Designing an antibody Fv against a DUF6908 domain-containing protein

A leucine stands out at this site, offering a purely hydrocarbon side chain from a helical stretch beside a histidine and a lysine. It belongs to our target, a DUF6908 domain-containing protein from Halorientalis persicus, and the binder is an antibody Fv made of VH and VL chains.

Target sequence: MQFPMGTIRQILAAHGIDSIDDLEVNDPVTVSPPAFEDLTIERIGDDLVAVGHYYIQRGDQMCDPEITFKETDDRWRPVEYIHHPLGKQRFDESGLMEVQQFISSWDSRLEKQGFVRAAEQDANSGEEQS

Starting design: VH: EVQLVESGGGLIQPGGSLRLSCVVSGFSVNFHAMSWIRQAPGKGLEWVSVIDPIGDTDYADSVKGRFTISRDSSQNTLYLQMNSLRAEDTAVYYCARIKFFDIAWGQGTLVTVSS VL: DIQMTQSPSPLSASVGDRVTITCQASQDIGNRLNWYQQKPGKAPKLLIHDADSLQAGVPSRFSGSGSGTDFTFTISSLQPEDIATYYCQQRKDSPLTFGGGTKVEIK

That leucine is Leu86. The site also takes in strands bearing Tyr55, Gln57 and Tyr81, loops bearing Glu37 and Arg58, and a helical face with Phe102, Trp106 and Arg109. Antibody residues are marked VH or VL and numbered sequentially along each chain; unmarked numbered residues are the target's. All structures here are computed, and every effect on binding is an estimate that no experiment has checked.

1. What happens with tyrosine in place of VH Lys99, in CDR-H3, and glutamine in place of VL Asp50, in CDR-L2? Predicted binding is weaker than for the starting design. The lysine's salt bridge to Glu37 becomes a neutral hydrogen bond. The glutamine preserves the hydrogen bond to Gln57 and adds one to the backbone of Arg58, but VL Asn31 loses touch with both residues. Giving up a charge pair may be costly, though the two swaps cannot be judged separately. The start remains the running best.

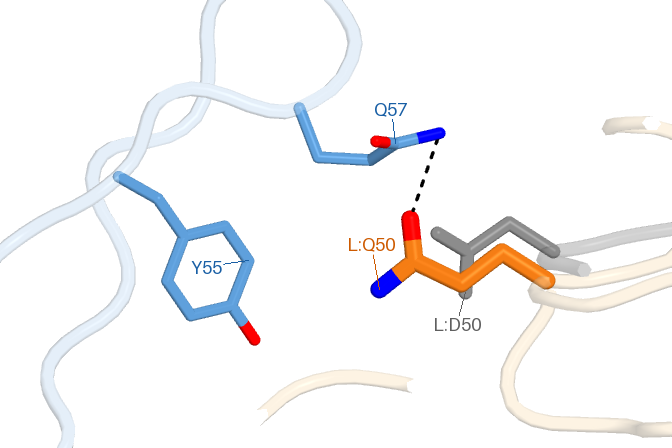
Glutamine in place of VL Asp50, near Tyr55 and Gln57, with the old side chain gray, the new one orange and target residues blue. The close-ups each come from a single predicted structure, whose polar contacts are dashed; the description keeps to bonds found in a majority of the models.

2. How does threonine in place of VH Phe100, in CDR-H3, fare? Predicted binding is greatly reduced, and the swap is dropped. The phenylalanine lies against Glu37, Tyr55 and Asp64, with a backbone hydrogen bond to Asp64. With threonine, the binder cannot be placed reliably, so there are no new contacts to read. A short, branched side chain plausibly lacks the reach this position needs.

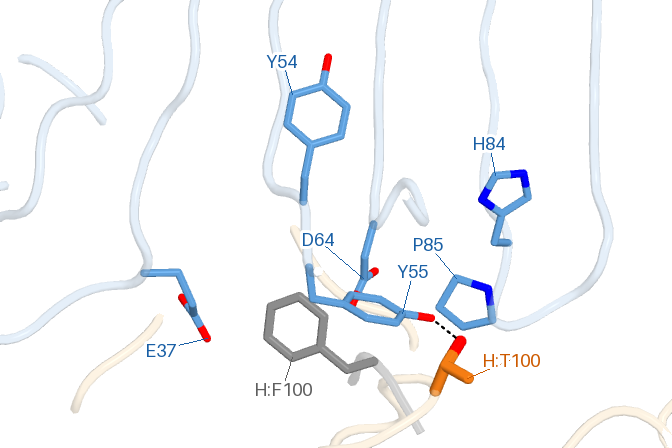
Threonine in place of VH Phe100, with target residues including Glu37, Tyr55 and Asp64.

3. What about glutamate in place of VH Pro53, in CDR-H2, with asparagine in place of VL Ser94, in CDR-L3? The pair is computed to be highly unfavorable and is discarded. The proline nestles against His83 and Phe102, whereas the serine only grazes Leu86. The altered complex has no trustworthy arrangement. Putting a charge against those rings while removing proline's rigidity is a reasonable suspect, but the VL swap may contribute.

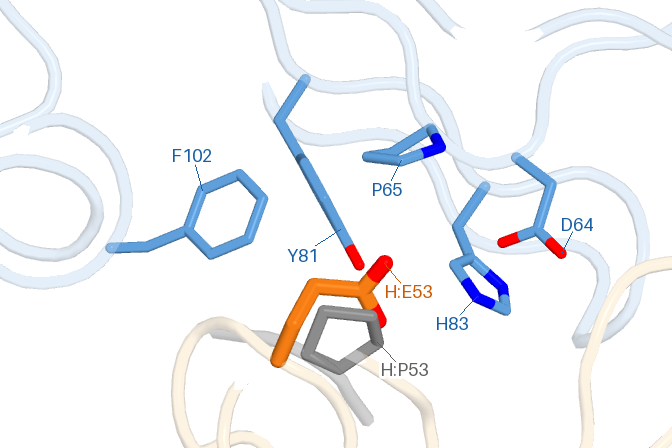
Glutamate in place of VH Pro53, with target residues including Tyr81, His83 and Phe102.

4. What does tyrosine in place of VL Asn31, in CDR-L1, do? Predicted binding is improved, making this design the running best. The asparagine hydrogen-bonds to Gln57 and touches Arg58; tyrosine retains only the Arg58 contact. VL Arg32 also loses its hydrogen bond to the backbone of His84. The lost bonds do not explain a gain, but a broad aromatic ring may suit arginine's flat, charged end better than a small amide does.

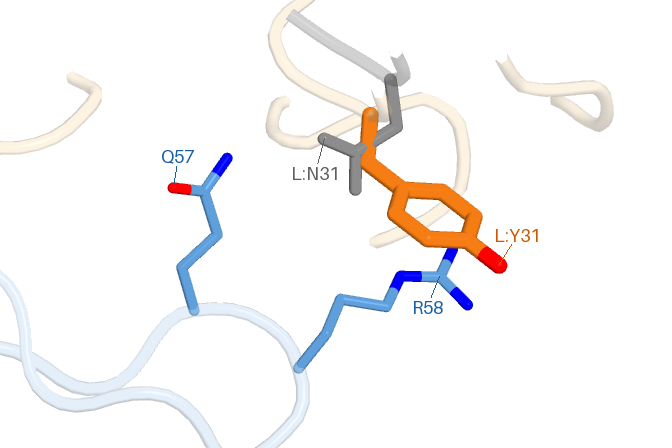
Tyrosine in place of VL Asn31, shown with Gln57 and Arg58.

5. What comes of tyrosine in place of both VH Phe101, in CDR-H3, and VL Arg32, in CDR-L1? Predicted binding is essentially unchanged. Either ring at VH 101 rests on Tyr55. The new VL tyrosine settles against Gln57 and Met62, which the arginine hardly reaches, and VL Tyr31 now meets Gln57. The added contact brings no evident benefit, and neither swap is kept.

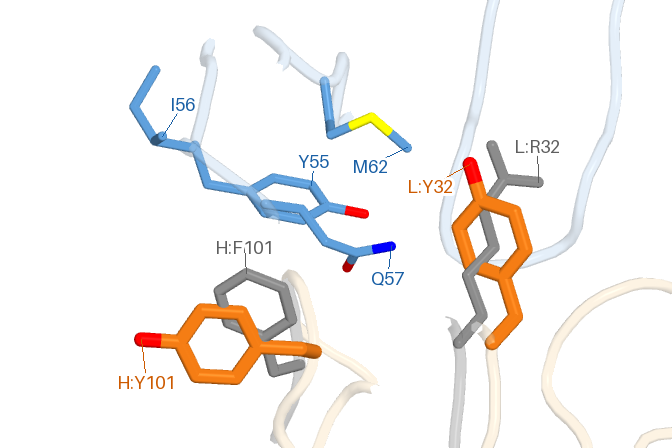
Tyrosines in place of VH Phe101 and VL Arg32, shown with Tyr55, Ile56, Gln57 and Met62.

6. Where does tyrosine in place of VH Asp52, in CDR-H2, leave us? Predicted binding is much weaker, so the aspartate stays. It hydrogen-bonds to Tyr81 and, in the starting design, also pairs with Lys88. The tyrosine version yields no dependable model of the complex. A bulky, neutral ring probably fits poorly where a compact carboxylate meets a hydroxyl and a positive charge.

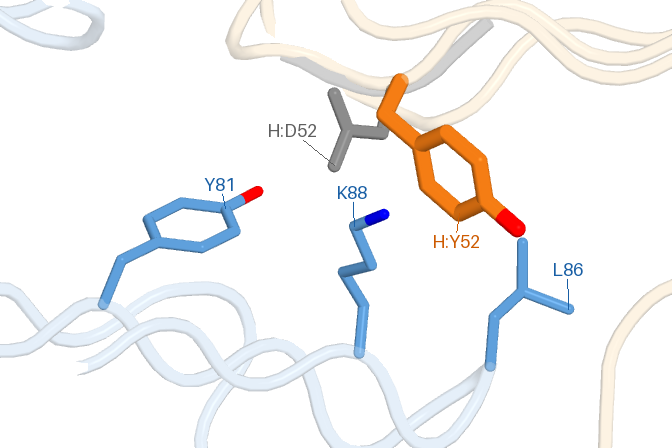
Tyrosine in place of VH Asp52, shown with Tyr81, Leu86 and Lys88.

7. And glutamine in place of VH Ala33, in CDR-H1? This swap is computed to be strongly unfavorable and is set aside. Alanine's methyl group touches Leu86, as do VH Val50 and VL Leu96, giving the leucine a nonpolar cradle. With glutamine, how the binder sits is uncertain. The likely trouble is a longer, polar side chain crowding the space that Leu86 occupies.

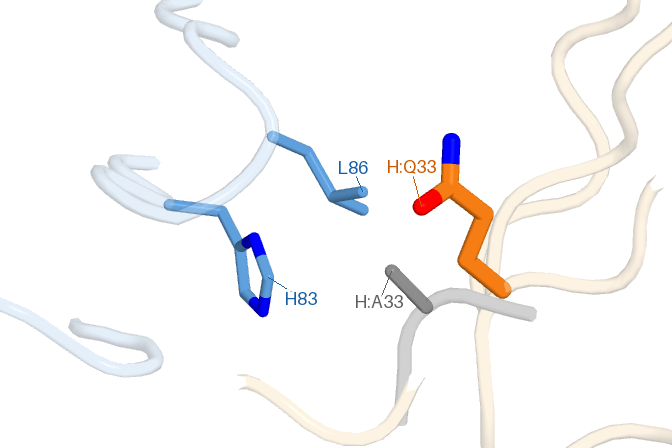
Glutamine in place of VH Ala33, shown with His83 and Leu86.

8. What follows from lysine in place of VH Phe100, in CDR-H3? Predicted binding is stronger, and the design becomes the running best. Lysine preserves the Tyr55 contact and the backbone hydrogen bond to Asp64, and forms a salt bridge with Glu37 where the ring merely touches it. Elsewhere, VH Ile98 reaches Leu86 and VL Arg32 hydrogen-bonds to Gln57. Taken with the threonine result, this suggests that length matters more than aromaticity here, with a positive tip suiting the acidic surroundings.

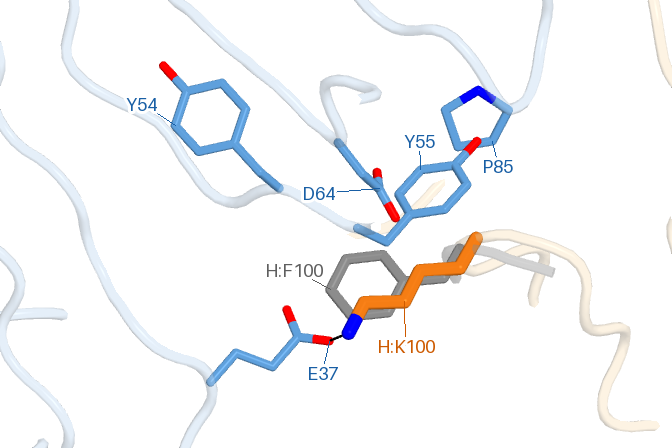
Lysine in place of VH Phe100, with target residues including Glu37, Tyr55 and Asp64.

9. What if CDR-H1 carries aspartate in place of VH Asn30 and leucine in place of VH Phe31? The combination is computed to be favorable, and both swaps enter the running best. The asparagine only skims Phe102 and Ser105, whereas aspartate forms a salt bridge with Arg109. Leucine stays against Trp106 and Arg109 but, in this model, gives up the ring's contacts with Phe102 and Ser105. Across the interface, VL Asp50 gains a salt bridge to Arg58, and VL Arg32 loses its bond to Gln57. Better charge matching may explain the gain, though neither swap is tested alone.

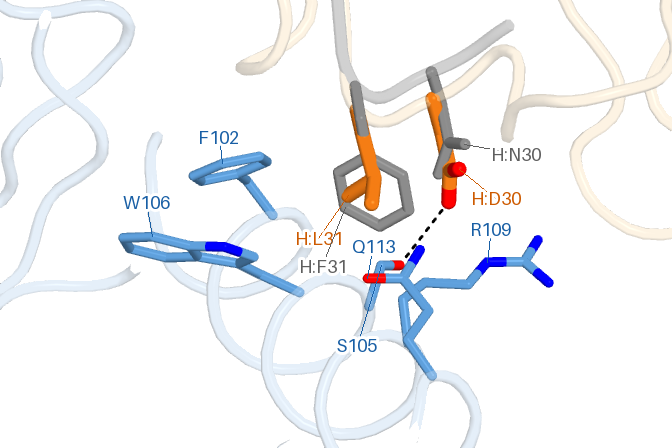
Aspartate in place of VH Asn30 and leucine in place of VH Phe31, with target residues including Phe102, Ser105, Trp106 and Arg109.

10. What is the effect of asparagine in place of VL Asp50, in CDR-L2? Predicted binding is reduced, and the running best stands. Asparagine still lies against Gln57, now hydrogen-bonds to it, and keeps the bond to the backbone of Arg58. It cannot form the salt bridge with that arginine. Since the two side chains are nearly the same shape, the missing charge is the likeliest cause.

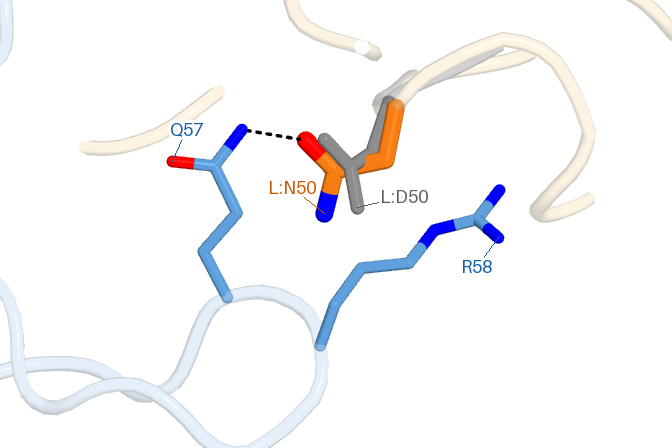
Asparagine in place of VL Asp50, shown with Gln57 and Arg58.

11. How does tyrosine in place of VL Arg32, in CDR-L1, behave on its own? Predicted binding holds about level, and the swap is not adopted. In this comparison the arginine touches Gln57 and hydrogen-bonds to the backbone of His84. Tyrosine trades that bond for contact with Met62, while VL Tyr31 gains Gln57 and VL Asp50 loses its salt bridge to Arg58. Gains and losses may cancel, or that bridge may be only part of what the aspartate offers.

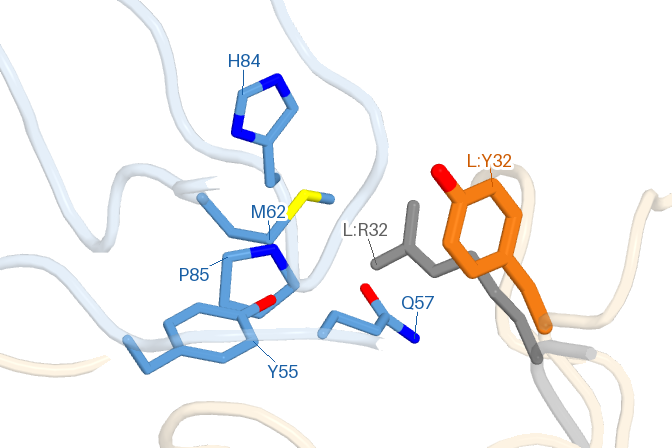
Tyrosine in place of VL Arg32, with target residues including Gln57, Met62 and His84.

12. What do we get from aspartate in place of VH Ser28, in CDR-H1, and leucine in place of VL Pro95, in CDR-L3? Predicted binding is improved, and both are carried into the running best. Aspartate keeps the serine's contact with Arg109 and adds a salt bridge. Neither residue at VL 95 touches the target consistently. Meanwhile VH Asp56 pairs with Lys88, VL Arg91 hydrogen-bonds to the backbone of Pro85, and VL Arg32 leaves Gln57. The bridge to Arg109 is the most direct explanation, but the leucine could help by altering its loop.

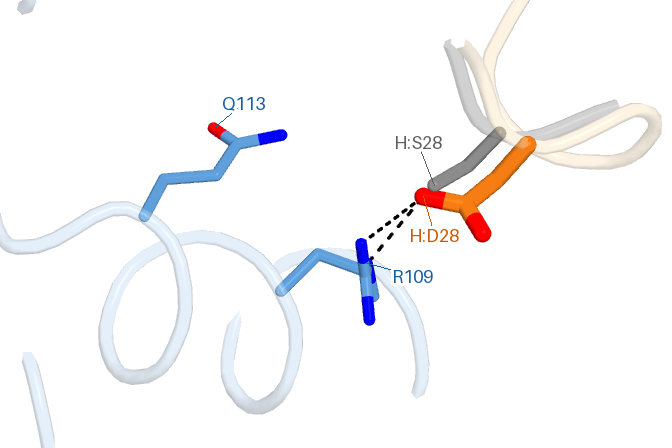
Aspartate in place of VH Ser28, shown with Arg109 and Gln113.

13. What about leucine in place of VH Ile54, in CDR-H2, alongside asparagine in place of VL Asp50, in CDR-L2? Predicted binding is far weaker, and neither is retained. Leucine meets the same Tyr81, Val99 and Phe102 as isoleucine, while asparagine again forfeits the salt bridge to Arg58. The salt bridge to Lys88 shifts from VH Asp56 to VH Asp52, which loses its bond to Tyr81, and VH Lys100 gains contact with Asp64. Asparagine alone costs less in an earlier design, so leucine's different branching may add to the loss by unsettling CDR-H2.

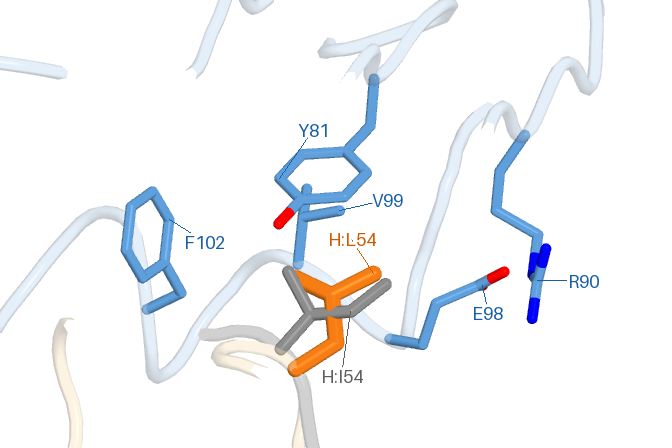
Leucine in place of VH Ile54, with target residues including Tyr81, Val99 and Phe102.

14. What happens with tyrosine in place of VL Asp50, in CDR-L2? It is computed to be very unfavorable, so the running best is unaltered. The ring lies against Gln57 and Arg58, but the aspartate's hydrogen bonds and salt bridge disappear, and VH Phe101 loses contact with Gln57. Asparagine, which preserves hydrogen bonding, does less harm, suggesting that both charge and a compact polar shape count here.

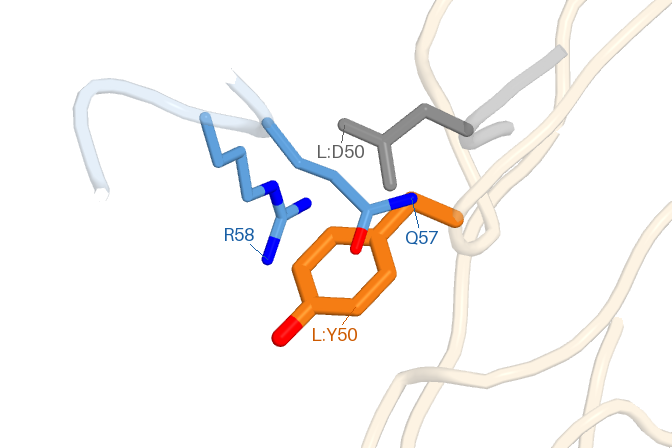
Tyrosine in place of VL Asp50, shown with Gln57 and Arg58.

The best overall is design 12, carrying VH Asp28, Asp30, Leu31 and Lys100 with VL Tyr31 and Leu95. Its predicted binding is far stronger than the start's, and its interface is modeled with confidence.

Final design: VH: EVQLVESGGGLIQPGGSLRLSCVVSGFDVDLHAMSWIRQAPGKGLEWVSVIDPIGDTDYADSVKGRFTISRDSSQNTLYLQMNSLRAEDTAVYYCARIKKFDIAWGQGTLVTVSS VL: DIQMTQSPSPLSASVGDRVTITCQASQDIGYRLNWYQQKPGKAPKLLIHDADSLQAGVPSRFSGSGSGTDFTFTISSLQPEDIATYYCQQRKDSLLTFGGGTKVEIK

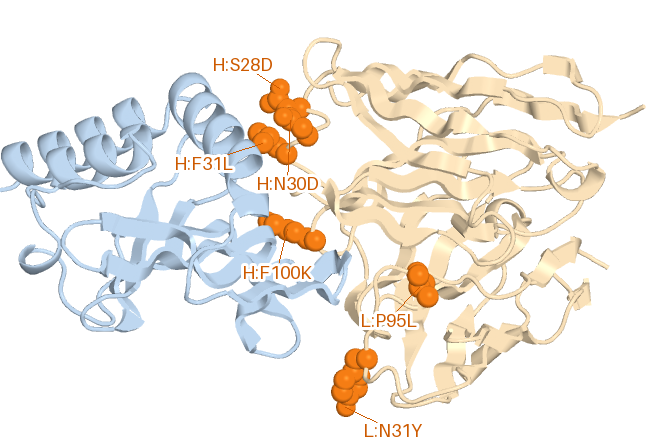
The whole final complex, with the target pale blue, the binder pale orange and side chains that differ from the start as orange spheres.

What, then, does this target want? The predictions favor a nonpolar cradle for Leu86, with small VH Ala33 joined by VH Val50, VH Ile98 and VL Leu96. They favor keeping VH Pro53 and VH Ile54 against the patch around Phe102, although those positions change only in paired swaps.

Around that core, they favor matched charges: long, positive side chains at VH 99 and 100 for Glu37, compact aspartates at VH 52 for Tyr81 and Lys88 and at VL 50 for Gln57 and Arg58, and an acidic CDR-H1 near Arg109. In the final model VH Asp28 pairs with that arginine, while VH Asp30 hydrogen-bonds to Ser105. Tyrosine is preferred to asparagine at VL 31 but offers no advantage at VL 32. The predictions argue against a larger polar residue at VH 33, a short branched one at VH 100, a bulky ring at VH 52 or VL 50, and removing the charge at VL 50.